User: The target is a lectin from Trametes cubensis.

Target sequence: MSGRFVVVNNSSAPVYAFVSKYSYAQGSDAWYSIPAGAADVWARDNWELIAFTIGDDNRAGVYVKVNKTVIYNSISDLVIVN

Starting minibinder: KKEPNLSPEMRKRLDKEARVFSKLARSLDELDPKELDEAENAAVKFVVNADGGIDIYSNLPDEQFEKYKDLILEILKEL

Predicted starting complex, target first:
Amino acid sequence: MSGRFVVVNNSSAPVYAFVSKYSYAQGSDAWYSIPAGAADVWARDNWELIAFTIGDDNRAGVYVKVNKTVIYNSISDLVIVN
Amino acid sequence: KKEPNLSPEMRKRLDKEARVFSKLARSLDELDPKELDEAENAAVKFVVNADGGIDIYSNLPDEQFEKYKDLILEILKEL
Repeated sequence: MSGRFVVVNNSSAPVYAFVSKYSYAQGSDAWYSIPAGAADVWARDNWELIAFTIGDDNRAGVYVKVNKTVIYNSISDLVIVN
Repeated sequence: KKEPNLSPEMRKRLDKEARVFSKLARSLDELDPKELDEAENAAVKFVVNADGGIDIYSNLPDEQFEKYKDLILEILKEL
């Protein structure tokens, strides 16, 4: 049974997210838009790197164990929960 | 899933950066993340600022964190 990441955009604007696919070769490793207040899900099998941007020169990222939820509040405020 | 509504230049830049982030994921996995599993919601976070500065944060003990910090700094130079 494969695992997943949930990414929640808890901000007032779109965020663009990238989830690496080191652990899951059939996964998608492209940038996707998450609208304000929305969430999306990526199938993965193990630890991955998740990166964020709002389309400017700043980036945020996290290296995180599979089956976690990553909440984006801002470039400087990422929260990891179960 | 929705594609980013960004300029062609930014999309091309983000595609290049995705390769750096993927390399980082692979390199971090080689450090044996089992040690990270022992902390509640263990993670290593980073911010790449517009001026090129990199801030790295973790809930790991300092000795473990330094290995992850050094590797992240090395690879993120490629951005």

Expert: The structures and outcomes that follow are computed predictions, plausible but unconfirmed by measurement.

User: The first trial changes binder Glu3 to Lys and Ala25 to Asn. Both original residues only graze the target. Is this variant predicted to be a poorer binder than the start?

Expert: No, it is predicted to bind better, and becomes the template for further replacements. Lys3 rests against target Tyr32, while Asn25 hydrogen-bonds to target Ser20, Glu48 and the Leu49 backbone. Filling that polar site probably helps, though either replacement could be responsible.

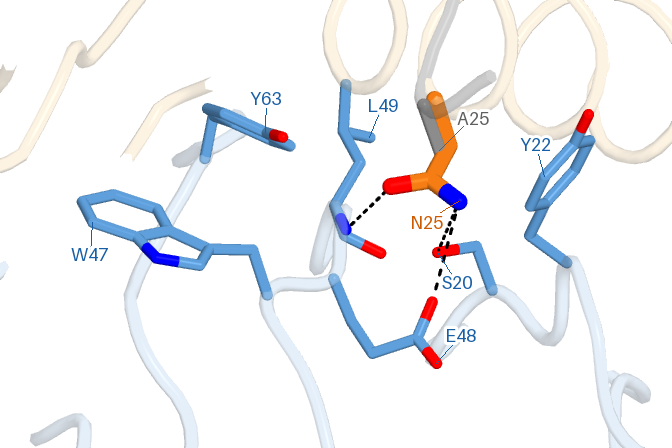
Binder Ala25 to Asn, with the old side chain gray, the new orange, and target residues including Ser20, Glu48 and Leu49 blue. The close-ups each come from a single predicted structure, whose polar contacts are dashed; a bond that most other predictions lack is treated as absent in the text.

User: Would Lys1 to Ile with Leu6 to Val mature affinity? Lys1 lies against target Tyr32, Asp40 and Trp42 and hydrogen-bonds to the Val41 backbone; Leu6 touches target Tyr16.

Expert: No, predicted affinity erodes. Val6 still reaches target Tyr16, but Ile1 loses the hydrogen bond and most of the packing, which may loosen the binder's N-terminus.

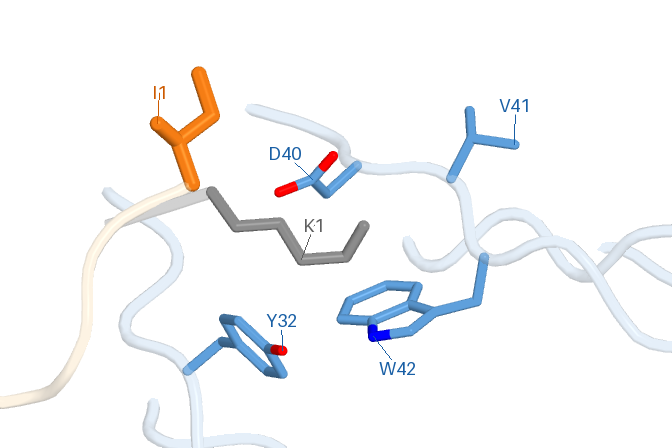
Lys1 to Ile beside target Tyr32, Asp40 and Trp42.

User: Could Pro4 to Tyr, Arg13 to Gln, Glu30 to Gln and Glu40 to Leu weaken the interaction? Pro4 nestles against target Tyr16, Trp31 and Tyr32; Arg13 hydrogen-bonds to target Thr53, Gly55 and Asp56. Neither glutamate makes lasting contact.

Expert: Yes, a large weakening is predicted. The variant cannot be placed reliably, so contacts cannot identify the cause.

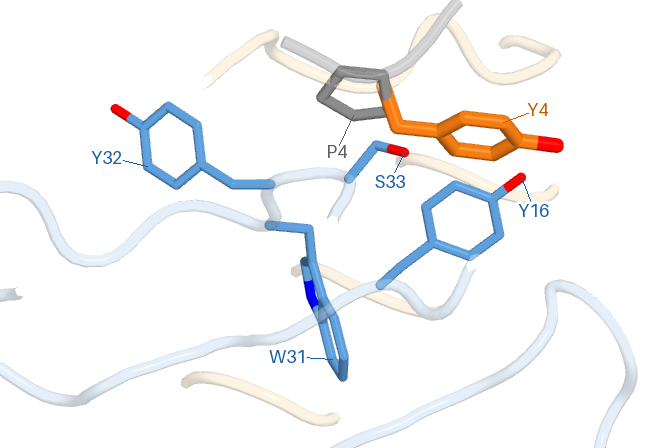
Pro4 to Tyr among target Tyr16, Trp31 and Tyr32.

User: Should I expect Ala18 to Leu and Phe46 to Trp to boost binding? Helical Ala18 meets target Phe18; Phe46, on the binder's strand, covers target Leu49, Ala60 and Gly61.

Expert: No, expect a steep decline. Both reach further across the target, but binder Asp29 loses a hydrogen bond to target Tyr63. The added bulk may disturb a close fit.

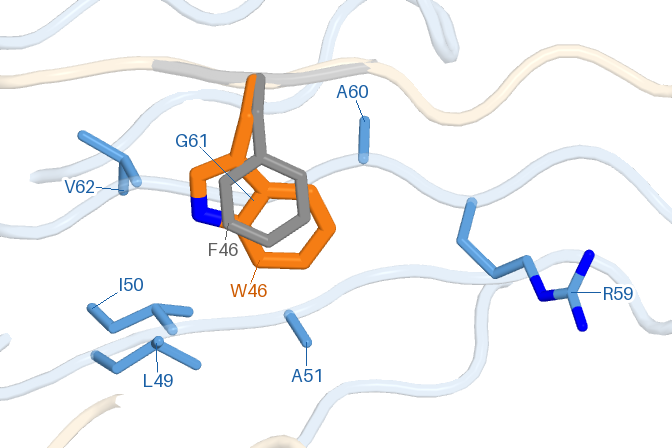
Phe46 to Trp near target Leu49, Arg59 and Gly61.

User: Binder Asn41 hydrogen-bonds to target Lys68, and Val48 packs against target Arg59 while pairing with its backbone. Do Asn41 to Tyr and Val48 to Asn make a poorer binder?

Expert: Yes, poorer in the prediction. Tyr41 trades its hydrogen bond for packing against target Lys68 and Ile80, while Asn48 keeps the pairing but loses valine's packing. Either loss could matter.

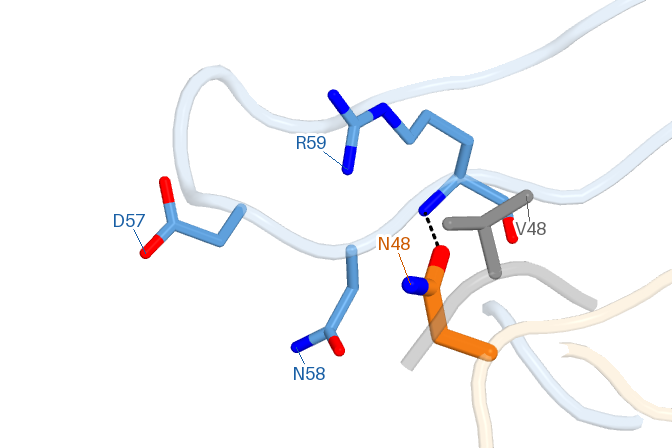
Val48 to Asn alongside target Asn58 and Arg59.

User: Would Leu14 to Val, Asn25 to Arg, Glu38 to Trp and Ala42 to Ser be affinity-maturing? Leu14 touches target Trp31, Asn25 fills its polar site, Glu38 has no stable partner, and Ala42 skims target Trp47.

Expert: No, modelled affinity stays about flat, and the template stands. Val14 retains target Trp31. Arg25 gives up asparagine's hydrogen bonds but bonds to the target's Trp47 backbone and lies against nearby aromatic rings, perhaps compensating.

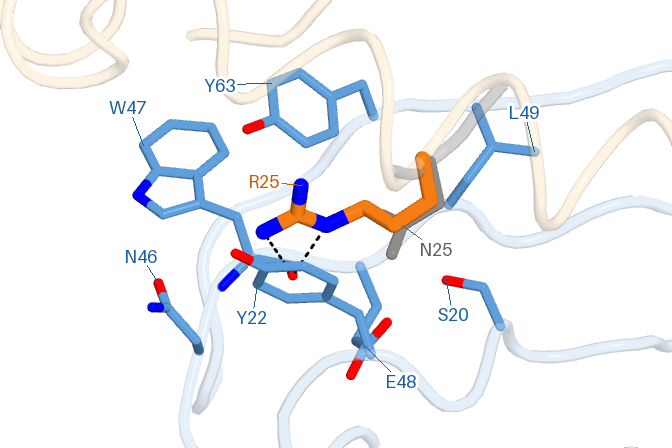
Asn25 to Arg among target Tyr22, Trp47 and Tyr63.

User: Could Lys1 to Met and Asn41 to Trp weaken the interaction? The old residues hydrogen-bond to target Val41 and Lys68, respectively.

Expert: Yes, weakening is predicted. Met1 preserves the packing and Trp41 gains a backbone bond to target Lys65, but both original hydrogen bonds disappear, which may outweigh that gain.

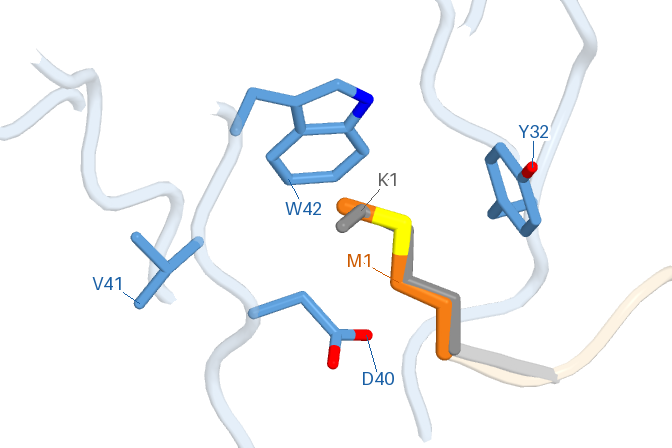
Lys1 to Met near target Asp40, Val41 and Trp42.

User: Should I expect a boost from Arg13 to Gln, Leu14 to Ser, Phe21 to Ile and Asn49 to Met? Arg13 bonds around target Thr53, Leu14 touches target Trp31, and Phe21 contacts target Phe18, Trp31, Leu49 and Ala51. Asn49 hardly engages.

Expert: No, expect a large decline. The binder shifts, bringing Gln13 and Ile21 against target Tyr22 and leaving Ser14 without a partner. Shrinking the helix's hydrophobic face plausibly unseats it.

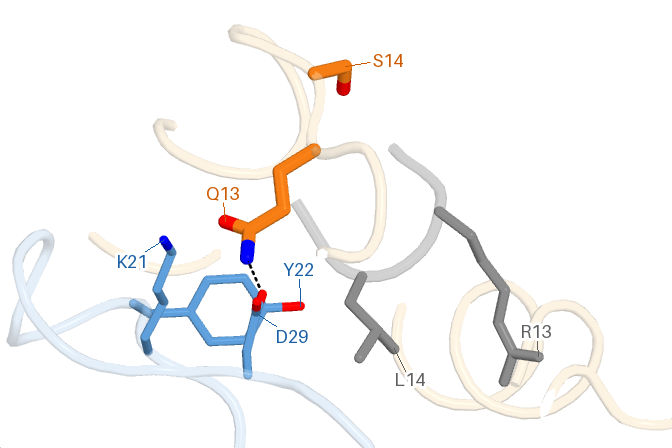
Arg13 to Gln and Leu14 to Ser near target Tyr22, with the old binder overlaid on the new pose.

User: Binder Lys2 pairs with the backbone of target Ser33, Glu17 forms a salt bridge with target Arg59, Asp29 hydrogen-bonds to target Tyr63, and Ala39 lacks steady contact. Do Lys2 to Thr, Glu17 to Asp, Asp29 to Asn and Ala39 to Ile give a poorer binder?

Expert: No, a better one is predicted, and it becomes the template. Thr2 and Asp17 preserve those interactions, Asn29 packs against target Tyr22 and Tyr63 while bonding to the latter, and binder Phe21 reaches target Arg59. A neutral amide may suit those rings, but no replacement is isolated.

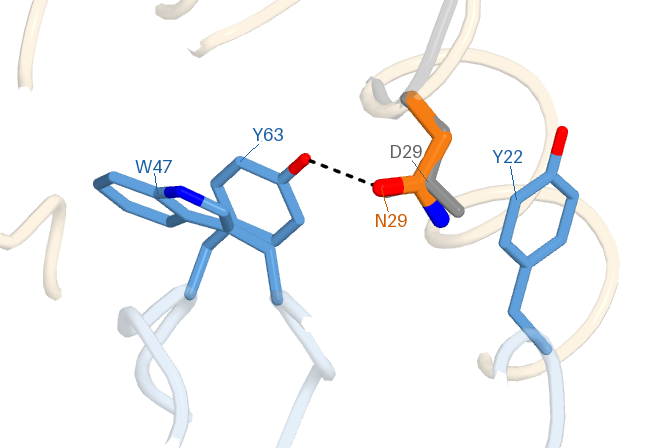
Binder Asp29 to Asn beside target Tyr22 and Tyr63.

User: Would Leu24 to Phe, Asn29 to Gln, Ala43 to Leu and Ala50 to Gly mature affinity? In order, the old residues meet target Leu49, both those tyrosines, Ile80 faintly, and Asn58.

Expert: No, computed affinity erodes. Gln29 loses target Tyr63, and binder Asn25 loses its hold on target Leu49, suggesting that larger side chains fit this stretch of helix less well.

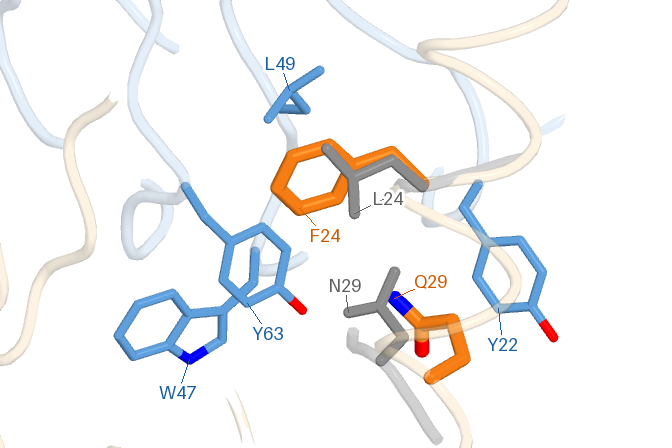
Asn29 to Gln and Leu24 to Phe near target Tyr22, Leu49 and Tyr63.

User: Could Pro33 to Arg, Asn41 to Gln, Val44 to Leu and Phe46 to His weaken the interaction? Pro33 touches target Trp47 and Tyr63, Asn41 bonds to target Lys68, and Val44 and Phe46 pair with the target's strand.

Expert: Yes, severe weakening is predicted, with no dependable bound arrangement. Polar histidine may suit the hydrophobic patch at target Leu49 poorly, although the other replacements could contribute.

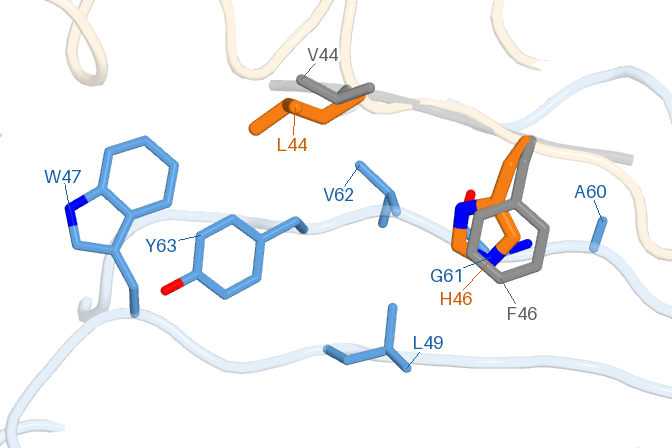
Phe46 to His and Val44 to Leu along target Gly61 and Tyr63.

User: Should I expect Phe21 to Val with Phe46 to His to boost binding? Both rings contact target Leu49 and its neighbours.

Expert: No, expect a sharp drop. There is no trustworthy placement to inspect, but the two rings probably form a shared hydrophobic anchor.

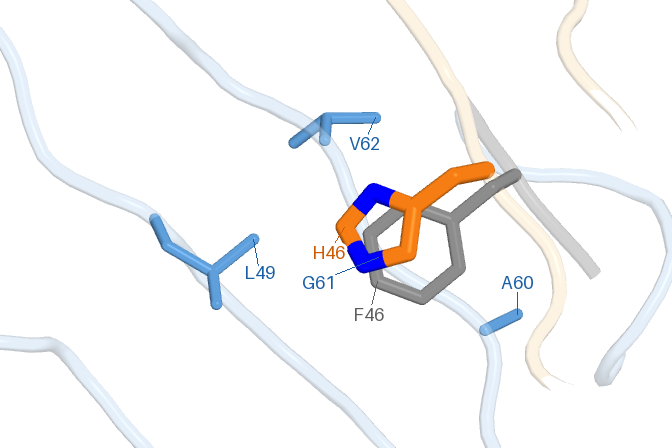
Phe46 to His beside target Leu49, Ala60 and Gly61.

User: Do Lys1 to His and Asn59 to Asp make a poorer binder? In this template Lys1 also forms a salt bridge with target Asp40; binder Asn59 has no regular contact.

Expert: No, a roughly equivalent one is predicted, so the template stays. His1 keeps the packing and hydrogen-bonds to target Asp40 and Val41, apparently enough to stand in for lysine.

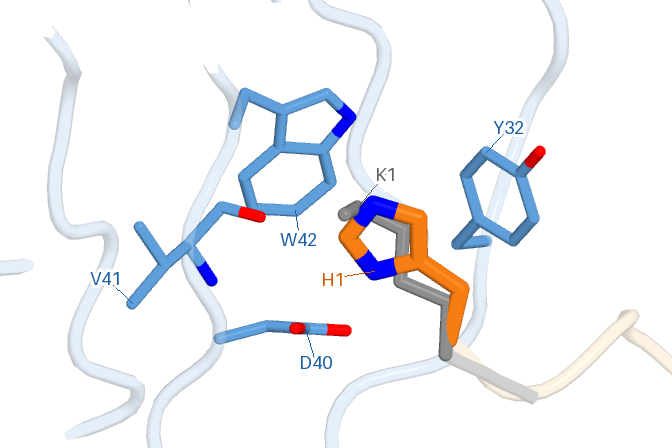
Lys1 to His beside target Asp40, Val41 and Trp42.

User: Would Met10 to Leu, Ala18 to Phe, Val44 to Ala and Val48 to Phe count as affinity-maturing? The originals contact target Gly55, Phe18, Tyr63 and Arg59, respectively.

Expert: No, predicted affinity erodes greatly, and the binder's position becomes uncertain. Crowding at binder position 18 would fit the earlier leucine result, but neither trial isolates it.

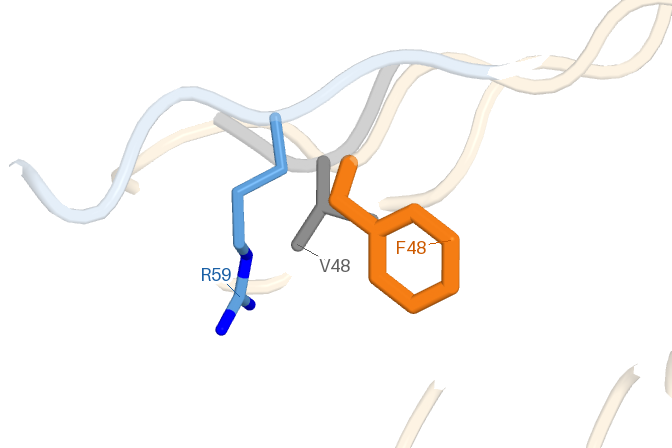
Val48 to Phe next to target Arg59.

User: Could Lys1 to Met, Pro4 to Ala, Asn41 to Asp and Lys45 to Ala weaken the interaction? Lys1 and Pro4 share target Tyr32, Asn41 bonds to target Lys68, and Lys45 contacts target Val62 and Leu78.

Expert: Yes, it is expected to weaken. Asp41 gains a salt bridge with target Lys68, but Met1 loses lysine's polar bonds, Ala4 loses target Tyr32, and Ala45 loses target Leu78. Those losses seem to dominate.

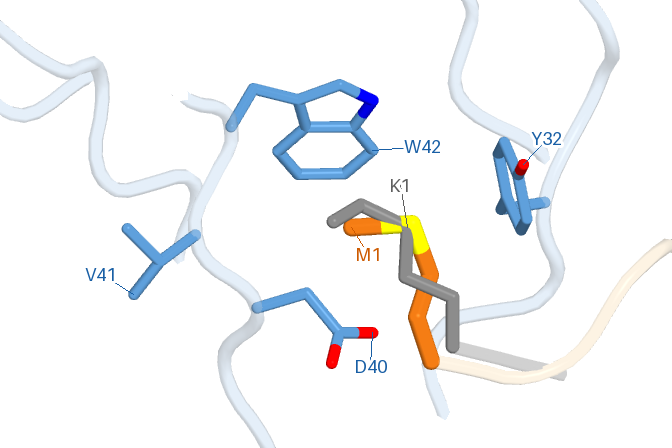
Lys1 to Met against target Tyr32, Asp40 and Trp42.

User: Should I expect a boost from Asp17 to Gln, Arg26 to Val, Leu28 to Ile and Leu36 to Ser? These helical residues meet target Arg59, Tyr22, Tyr63 and Trp47, respectively.

Expert: No, expect a major decline. Gln17 swaps a salt bridge for a hydrogen bond, Val26 disengages, and Ser36 only brushes its partner. Several losses probably add up.

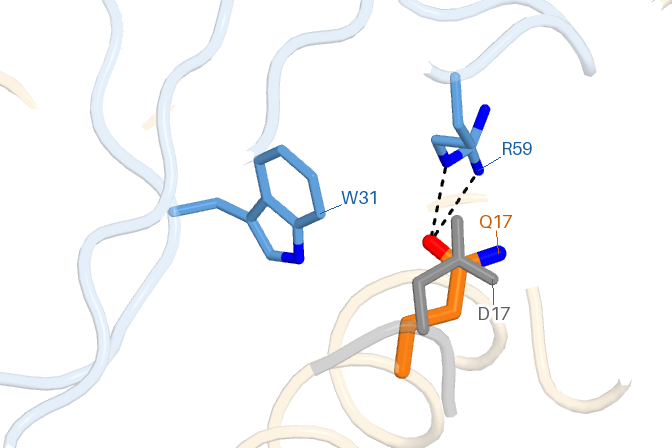
Asp17 to Gln near target Trp31 and Arg59.

User: Binder Leu28 and Asn29 both contact target Tyr63. Do Leu28 to Asn and Asn29 to Phe give a poorer binder?

Expert: Yes, a far poorer one is predicted. Asn28 loses contact, and Phe29 packs against target Tyr22 and Tyr63 without the hydrogen bond. The site may need its hydrophobic and polar partners in their original order.

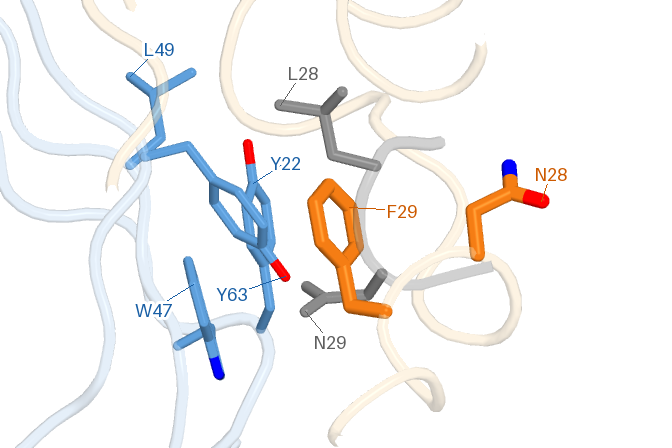
Leu28 to Asn and Asn29 to Phe around target Tyr22 and Tyr63.

User: Would Phe21 to Ile and Phe46 to Asn, replacing both rings against target Leu49, mature affinity?

Expert: No, modelled affinity falls steeply, and no reliable complex emerges. Smaller or polar side chains presumably leave that hydrophobic surface poorly covered.

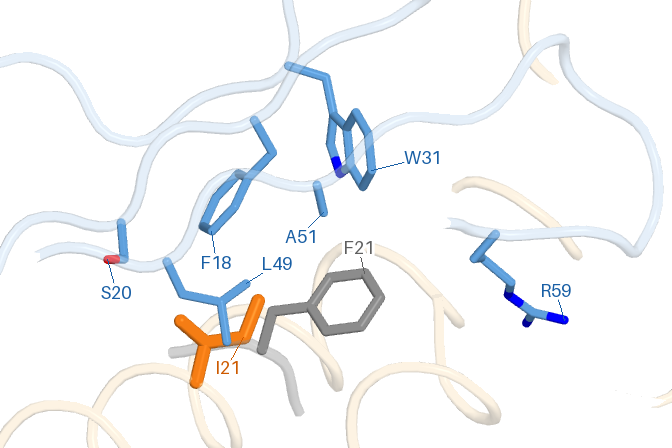
Phe21 to Ile near target Phe18, Trp31 and Leu49, with the variant overlaid on the template's pose.

User: Could Arg13 to Gln, Asp17 to Lys, Asn29 to Arg and Lys45 to Glu weaken the interaction? Arg13 and Asp17 form salt bridges with target Asp57 and Arg59; Asn29 and Lys45 hydrogen-bond to target Tyr63 and Leu78.

Expert: Yes, weakening is predicted. Those bonds vanish, and Lys17 puts a positive charge beside target Arg59, probably adding repulsion.

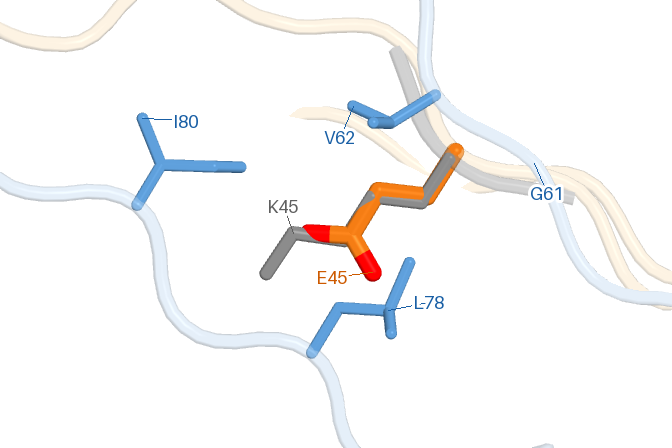
Lys45 to Glu near target Val62, Leu78 and Ile80.

User: Which design is best overall?

Expert: The template carrying Lys2 to Thr, Glu3 to Lys, Glu17 to Asp, Ala25 to Asn, Asp29 to Asn and Ala39 to Ile. It is predicted to bind far better than the start, with a confidently modelled interface.

Its sequence: KTKPNLSPEMRKRLDKDARVFSKLNRSLNELDPKELDEIENAAVKFVVNADGGIDIYSNLPDEQFEKYKDLILEILKEL

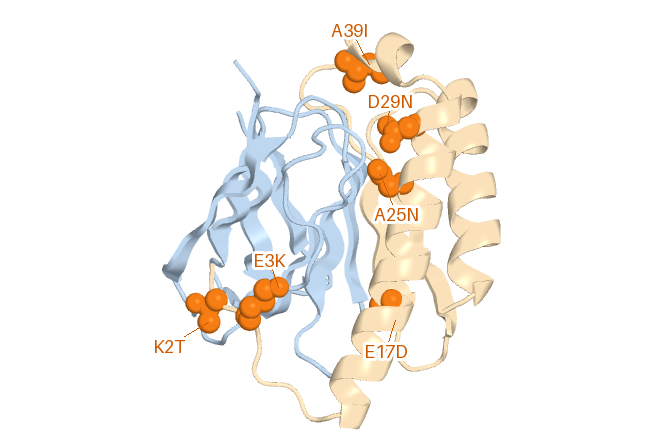
The final complex, with the target pale blue, the binder pale orange and side chains differing from the start as orange spheres.

User: What does this target want from a binder?

Expert: The predictions favor binder Phe21 and Phe46 over the hydrophobic patch around target Leu49, with binder positions 44, 46 and 48 pairing along the target's strand. Binder Pro4, Leu14, Leu28 and Leu36 add nonpolar packing against the target's aromatic rings.

Around that core they favor matched polar groups on the binder: Lys or His at position 1, Arg13 facing target Asp57, an acid at 17 facing target Arg59, hydrogen-bonding Asn or Arg at 25, and Asn29 beside the target's tyrosines.

They argue against shrinking the phenylalanines, enlarging binder Ala18, trading hydrogen bonds for hydrophobic bulk, or reversing paired charges. Because the replacements come in groups, each single-position preference remains an inference.